Shaping a minibinder against a helical face of a DUF4351 protein

A helical surface that mixes aromatic and aliphatic side chains with amides, carboxylates and lysines poses an awkward chemical problem. A partner has to cover the nonpolar groups while leaving each polar group either in water or with something to bond to. The surface here belongs to a DUF4351 domain-containing protein from Gammaproteobacteria, and the partner is a helical minibinder of 82 residues.

The target sequence is: MNAMLRENMQLWYQTAEERGKAQGIAQTLLYFLTDKFGQVDDKTQALIYRLDENSLFECIKRLKGAHSVQDILGQV

The starting binder is: SKEEIRRLFARAFRLIRRRLEEDGNDRLIPELDKIAETSDEYVAGSERSIIRLIAELVKIIEAAGFDDELKRELLEIFTEIL

Modelled complex:
Amino acid sequence: MNAMLRENMQLWYQTAEERGKAQGIAQTLLYFLTDKFGQVDDKTQALIYRLDENSLFECIKRLKGAHSVQDILGQV
Amino acid sequence: SKEEIRRLFARAFRLIRRRLEEDGNDRLIPELDKIAETSDEYVAGSERSIIRLIAELVKIIEAAGFDDELKRELLEIFTEIL
């Protein structure tokens, strides 16, 4: 019981931390996208907030070379 | 270079802190200062670590509710860092 409970709480904390980190990176990506390309529609915004952290970092790396939101999000 | 990136972050921190002080935002100033204490560690790390520092600042910027002019000025600094 106690060992199994600790493992479940540890997994929950790791998952919550990962979601929090991704949310900050998603917020940052939207900040850049809105400035570069204008208003991001609600569907695209929701997609961005569902991306994992690795996908979000790849999107940010594409900002320099991108001519559209599609250039950045096309692989996700 | 890392030296140039640190200088750009210093400018961003200064702009954010000045506006928070002008607005009397006693809640967010300690949060900004906490981020500043660890900023050298972020900048010393990878590109992802640098992006994480930008994300910490964006969180402050959005919570502060800065106008679009200041947001764009800060974004220009972040773009130059990247």

All the structures are computer models, and the effects on binding are predicted from them rather than measured. Each variant is made from the best design so far, called the reference, and compared with it.

The first edit is V58Q, in the binder's third helix, where the valine nestles against the target's Gln27, Thr28 and Tyr31. With this edit, the binder ends up with weaker predicted binding. Gln58 reaches only Tyr31, and the binder's Lys71 and Phe78 no longer lie against that ring. A flexible amide is probably a poor substitute for a compact nonpolar group here. The starting design remains the reference.

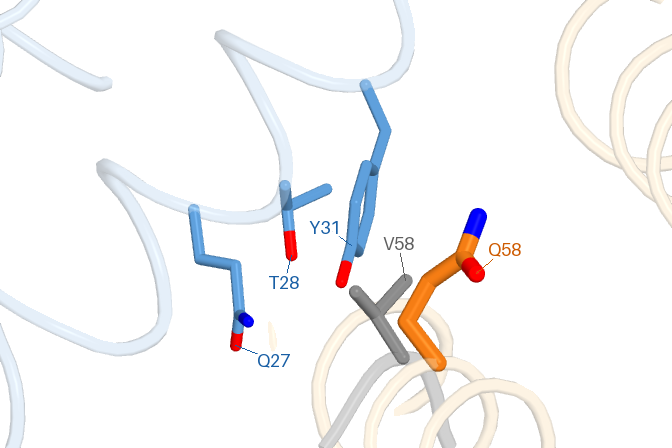
V58Q with the target's Gln27, Thr28 and Tyr31, showing the old side chain in gray, the new one in orange and target residues in blue. Only one of the repeated predictions is pictured each time, with dashes for its possible hydrogen bonds; the text follows the consensus of the predictions, so the two can differ.

The next variant combines R52K and V58G, both in helix 3. Arg52 forms a salt bridge with the target's Glu53 and leans on Phe57, while Val58 meets Gln27, Thr28 and Tyr31. As long as this pair is included, the binder is expected to fall far short of the reference. Lys52 keeps the arginine's partners, but Gly58 has no lasting contact, and the binder's Lys71 and Phe78 lose their hold on Tyr31, including a backbone hydrogen bond. Deleting the valine side chain, with glycine's poor helix propensity besides, is the likelier cause, though the edits are not separated. Neither is kept.

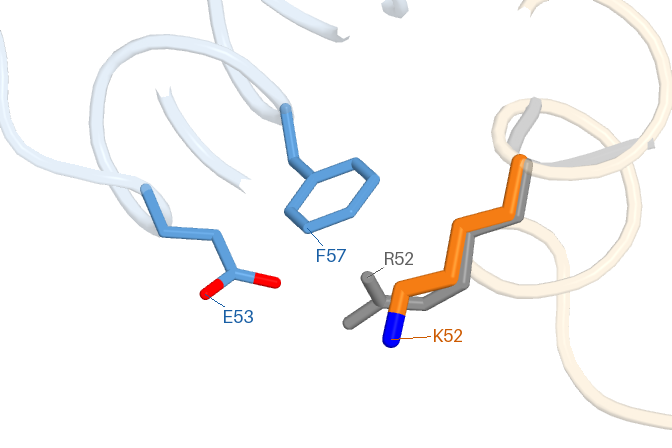
R52K with the target's Glu53 and Phe57, the old binder superposed on the new pose.

R7P and T79L come together. Arg7, in helix 1, has no stable contact with the target, and Thr79, in helix 4, just grazes the target's Phe32. It seems from the models that this variant binds about as strongly as the reference. Pro7 stays out of the interface, while Leu79 and the binder's Ile54 both settle against Phe32. The contacts do not explain why the added packing brings no gain, and both edits are set aside.

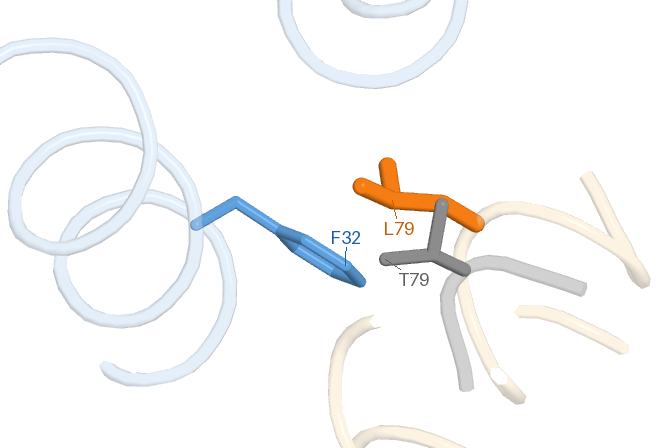
T79L beside the target's Phe32.

Next are K59N in helix 3 and R72H in helix 4. Lys59 only brushes the target's Gln27, and Arg72 makes a salt bridge with the target's Asp35. Carrying both edits, the binder is predicted to bind better than the reference. Asn59 is as marginal as the lysine was, whereas His72 hydrogen-bonds to Asp35 and rests against it. A compact ring may hold that carboxylate at less cost in flexibility than a long arginine, but the credit cannot be assigned to either edit alone. This variant becomes the reference.

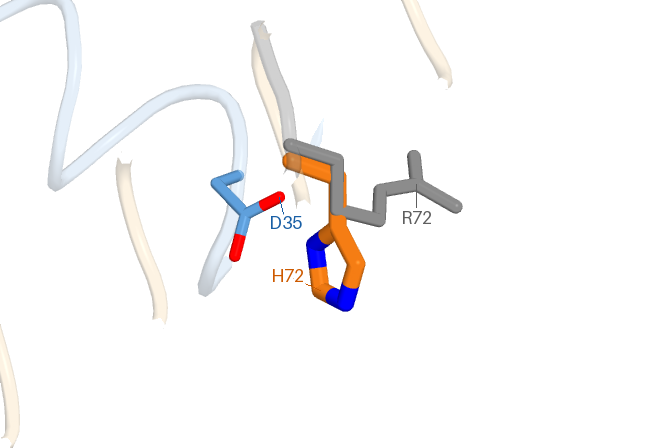
R72H beside the target's Asp35.

E62L, in helix 3, is paired with L82V, at the binder's C-terminus. Glu62 lies along the target's Gln27, and Leu82 against its Phe32. By prediction, the pair is likely a wash. Leu62 still meets Gln27, though the binder's Val58 no longer does, and Val82 leaves Phe32 while making a backbone hydrogen bond to the target's Lys64. Small gains and losses may cancel, and the reference stands.

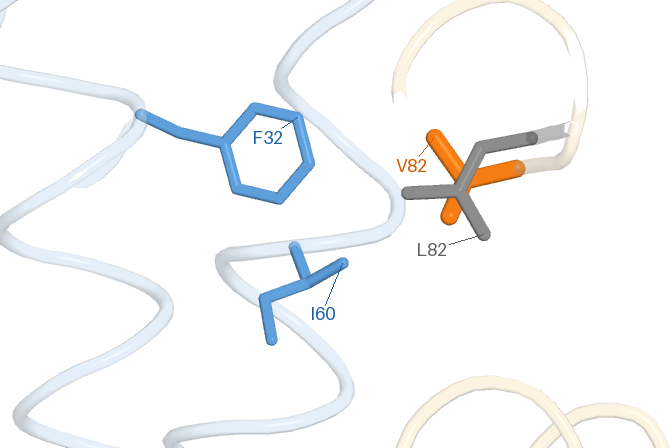
L82V with the target's Phe32 and Ile60.

V58K returns to the valine that sits against the target's Gln27, Thr28 and Tyr31. This variant's computed affinity, compared with that of the reference, is far lower. Yet Lys58 keeps those neighbors and adds a hydrogen bond to Gln27. Elsewhere the binder's Glu47, Ile54 and Leu82 pick up the target's Lys61, Phe32 and Ile60, respectively, while its Glu62 loses Gln27. The contacts alone do not account for the drop. My inference is that partly burying a charge costs more than the hydrogen bond repays, which fits the earlier result with polar glutamine. Valine stays.

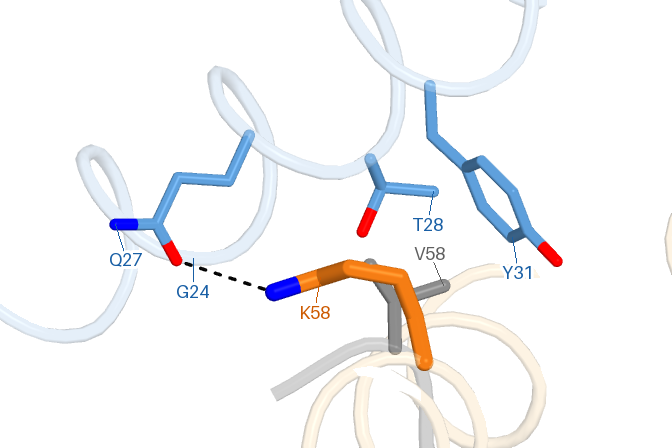
V58K with the target's Gly24, Gln27, Thr28 and Tyr31.

R52Y replaces the helix 3 arginine that pairs with the target's Glu53 and rests on Phe57. It seems that the modelled variant holds the target about as firmly as the reference does. Tyr52 hydrogen-bonds to Glu53 and spreads across the target's Lys21, Ile25, Glu53 and Phe57. Either the broader contact offsets the lost salt bridge, or neither is worth much. The edit is not carried forward.

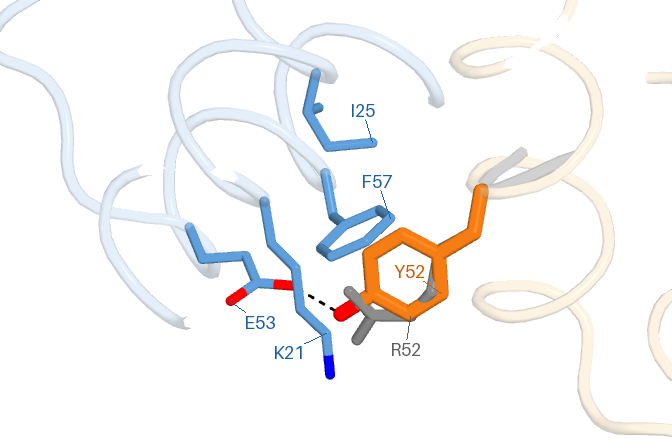
R52Y with the target's Lys21, Ile25, Glu53 and Phe57.

I51V and R52E change neighbors in helix 3. Ile51 contacts the target's Phe57 and Ile60, and Arg52 its Glu53 and Phe57. As for this pair, the binder ends up binding worse in the prediction. Val51 retains its partners and adds the target's Ile25. Glu52 leaves Phe57 and finds a salt bridge with the target's Lys21, but it also sits close to Glu53. Repulsion between the carboxylates is a plausible cause, although this variant cannot rule out a cost from the valine. Both edits are dropped.

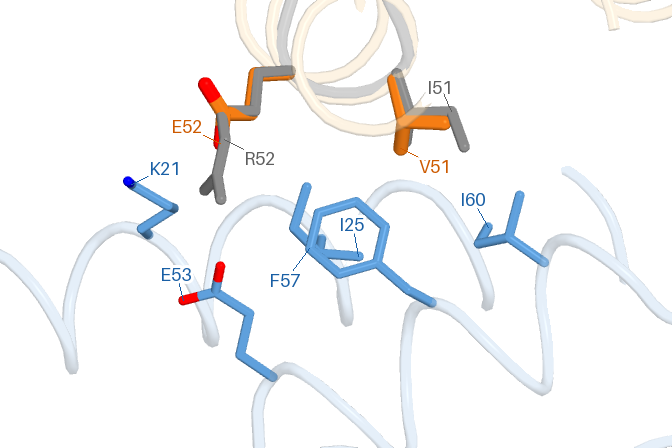
R52E and I51V with the target's Lys21, Ile25, Glu53, Phe57 and Ile60.

T79L now appears alone, replacing the helix 4 threonine that skims the target's Phe32. With it included, the binder is expected to track the reference closely. Once again the binder's Leu79 and Ile54 close in on Phe32, so extra nonpolar bulk at position 79 appears to be tolerated without adding much. Thr79 is retained.

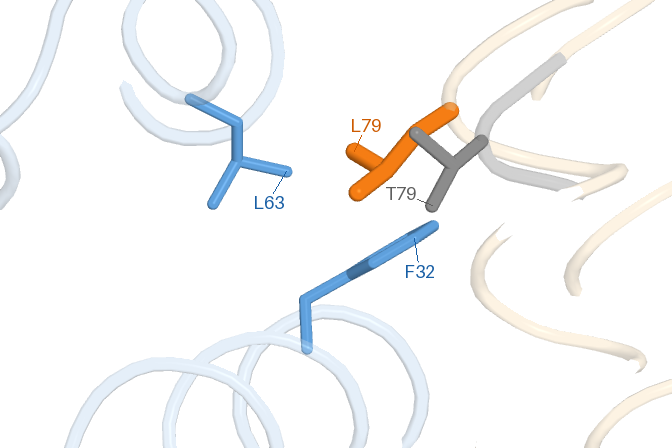
T79L with the target's Phe32 and Leu63.

H72Y exchanges the helix 4 histidine that touches and hydrogen-bonds to the target's Asp35. In the models, this variant binds far less strongly than the reference. Tyr72 still touches Asp35, but without the hydrogen bond. The target's Tyr31 also loses its backbone hydrogen bond with the binder's Lys71 and its contact with Phe78, though it gains one with Glu62. The larger ring probably cannot place its hydroxyl where Asp35 needs it, and unsettles the neighboring packing. His72 stays.

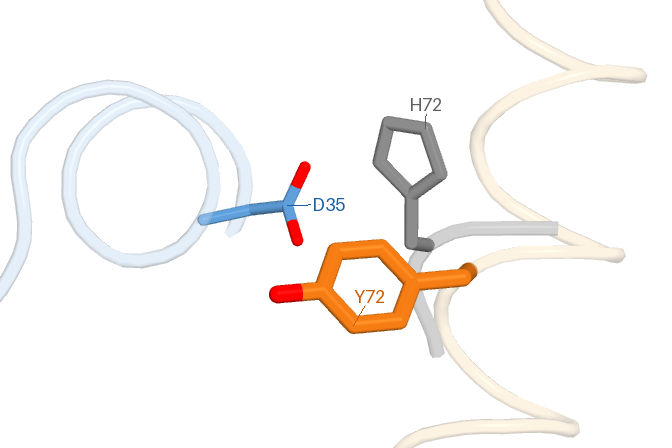
H72Y beside the target's Asp35.

F78R alters a helix 4 ring that lies against the target's Tyr31 and Phe32. Carrying it, the binder is predicted to bind worse than the reference. Arg78 keeps Phe32 and forms a salt bridge with the target's Asp35, but gives up Tyr31. Meanwhile the binder's His72 loses its hydrogen bond to Asp35, and Leu82 comes off Phe32. There are gains elsewhere, including a salt bridge from the binder's Arg48 to the target's Glu58, but evidently not enough. Arginine probably both breaks up the aromatic cluster and competes with histidine for the aspartate. The edit is discarded.

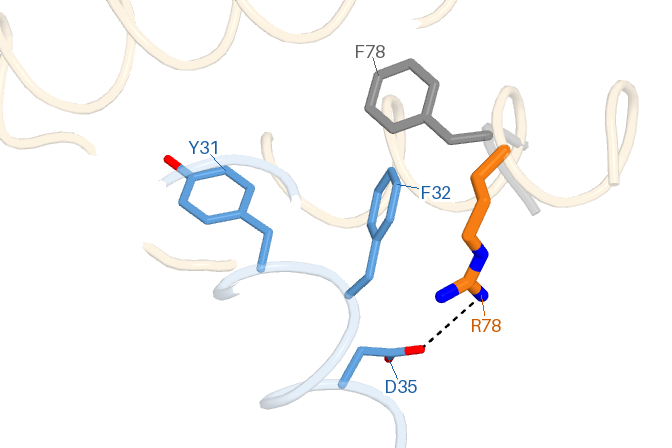
F78R with the target's Tyr31, Phe32 and Asp35.

L75A shortens a helix 4 leucine that contacts the target's Tyr31, Phe32 and Asp35. On the computed evidence, it is likely an improvement. Ala75 no longer reaches Phe32, but stays against Tyr31 and Asp35 and gains a backbone hydrogen bond to Tyr31, while the binder's Ile54 now meets Phe32. The leucine may have been acting as a spacer, and a small, helix-friendly alanine may let the surfaces seat more comfortably. This variant becomes the reference.

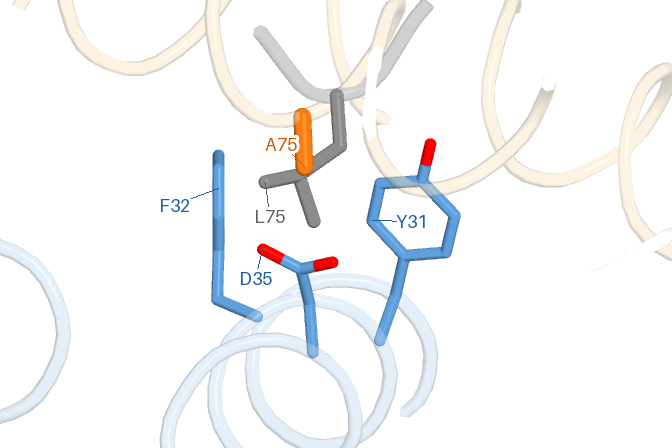
L75A with the target's Tyr31, Phe32 and Asp35.

K71R changes the helix 4 lysine that lies along the target's Tyr31 and makes a backbone hydrogen bond to it. Seemingly, the variant's predicted affinity is about the same as that of the reference. Arg71 reproduces both interactions, presumably because the backbone is unchanged and either side chain offers the ring an aliphatic stem. Lys71 is kept.

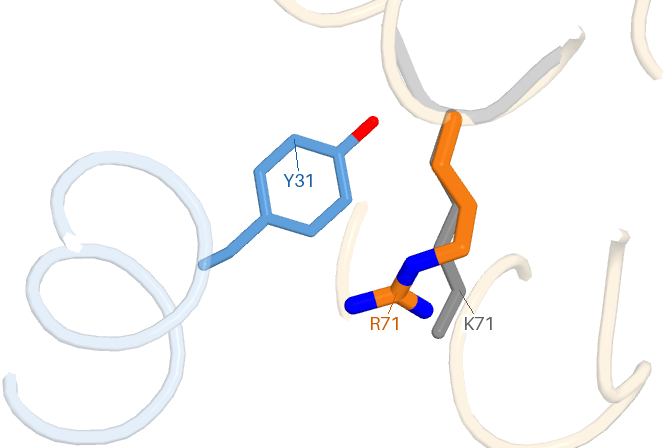
K71R beside the target's Tyr31.

R48E reverses a charge in helix 3, where the arginine hydrogen-bonds to the target's Asn54 and leans on Phe57. Here the binder ends up, by prediction, binding about as well as before. Glu48 loses the hydrogen bond but stays on Phe57, which suggests that the bond to Asn54 offers little advantage over water. The reference is unchanged.

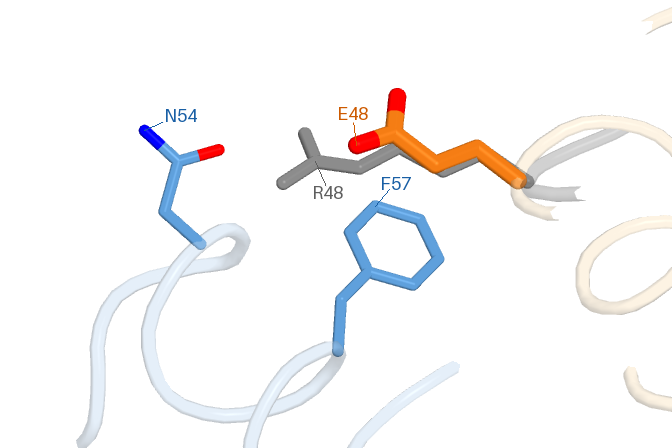
R48E with the target's Asn54 and Phe57.

R52V puts a short branched group in place of the arginine that engages the target's Glu53 and Phe57. With this edit included, the binder is expected to stay level with the reference. Val52 makes only glancing contact with the target's Lys21, Ile25 and Phe57, and the binder's Ala75 now reaches Phe32. Taken with the tyrosine result, this suggests that the salt bridge to Glu53 is dispensable. The edit is not adopted.

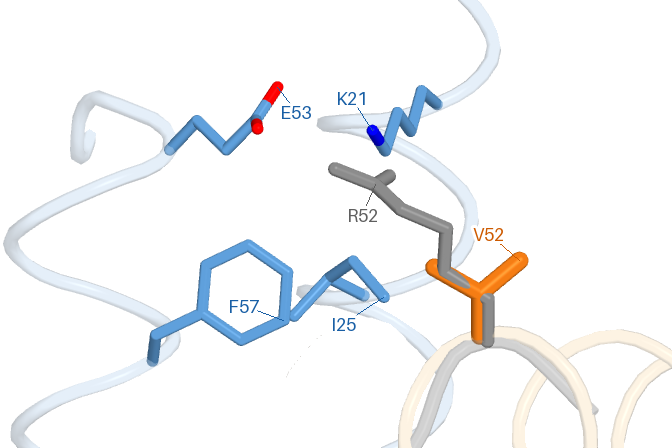
R52V with the target's Lys21, Ile25, Glu53 and Phe57.

I51V, on its own, trims the helix 3 isoleucine that sits on the target's Phe57 and Ile60. Carrying it, the modelled binder binds much like the reference. Val51 keeps both partners, so the missing methyl group seems to matter little. That points to R52E as the liability in the earlier pair, with the caveat that the reference has since acquired L75A. Ile51 remains.

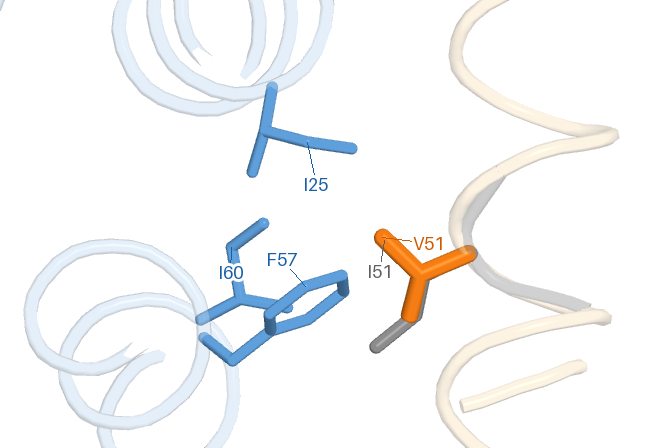
I51V with the target's Ile25, Phe57 and Ile60.

The best design overall carries K59N, R72H and L75A. It is predicted to bind far better than the starting design, and its interface is modelled with confidence.

Its sequence is: SKEEIRRLFARAFRLIRRRLEEDGNDRLIPELDKIAETSDEYVAGSERSIIRLIAELVNIIEAAGFDDELKHELAEIFTEIL

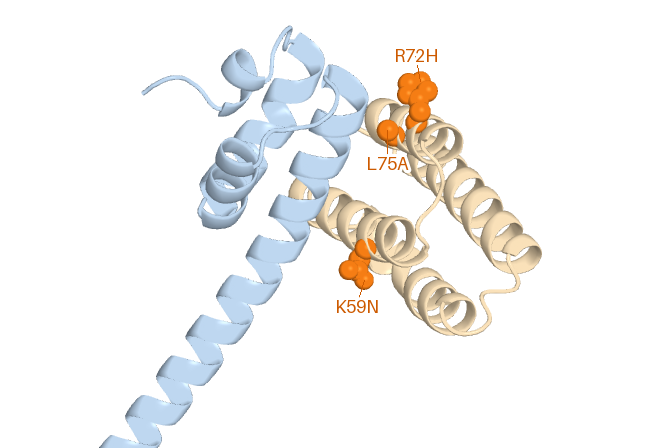
The whole final complex, with the target in pale blue, the binder in pale orange and the side chains changed by K59N, R72H and L75A as orange spheres.

What the predictions favor is a close fit of binder helices 3 and 4 around the target's Tyr31, Phe32 and Asp35. On the binder, that means a compact nonpolar valine at 58, an aromatic ring at 78 and a small alanine at 75, with the backbone at 71 and 75 placed to hydrogen-bond to Tyr31. The binder's Ile54, Ile61 and Leu82 complete the cover over the target's rings. Position 72 does best with histidine bonded to Asp35, although its gain over arginine is seen only alongside K59N.

The end of the site around the target's Phe57 is more forgiving. Binder position 51 accepts isoleucine or valine, 48 accepts arginine or glutamate, and 52 accepts arginine, tyrosine or valine. The predictions argue against a long polar or charged side chain at 58, and probably glycine there too, against tyrosine at 72 and arginine at 78, and most likely against a carboxylate at 52 beside the target's Glu53. Added contacts do not reliably improve predicted binding to this target, so side chains are better chosen for size and polarity than for reach.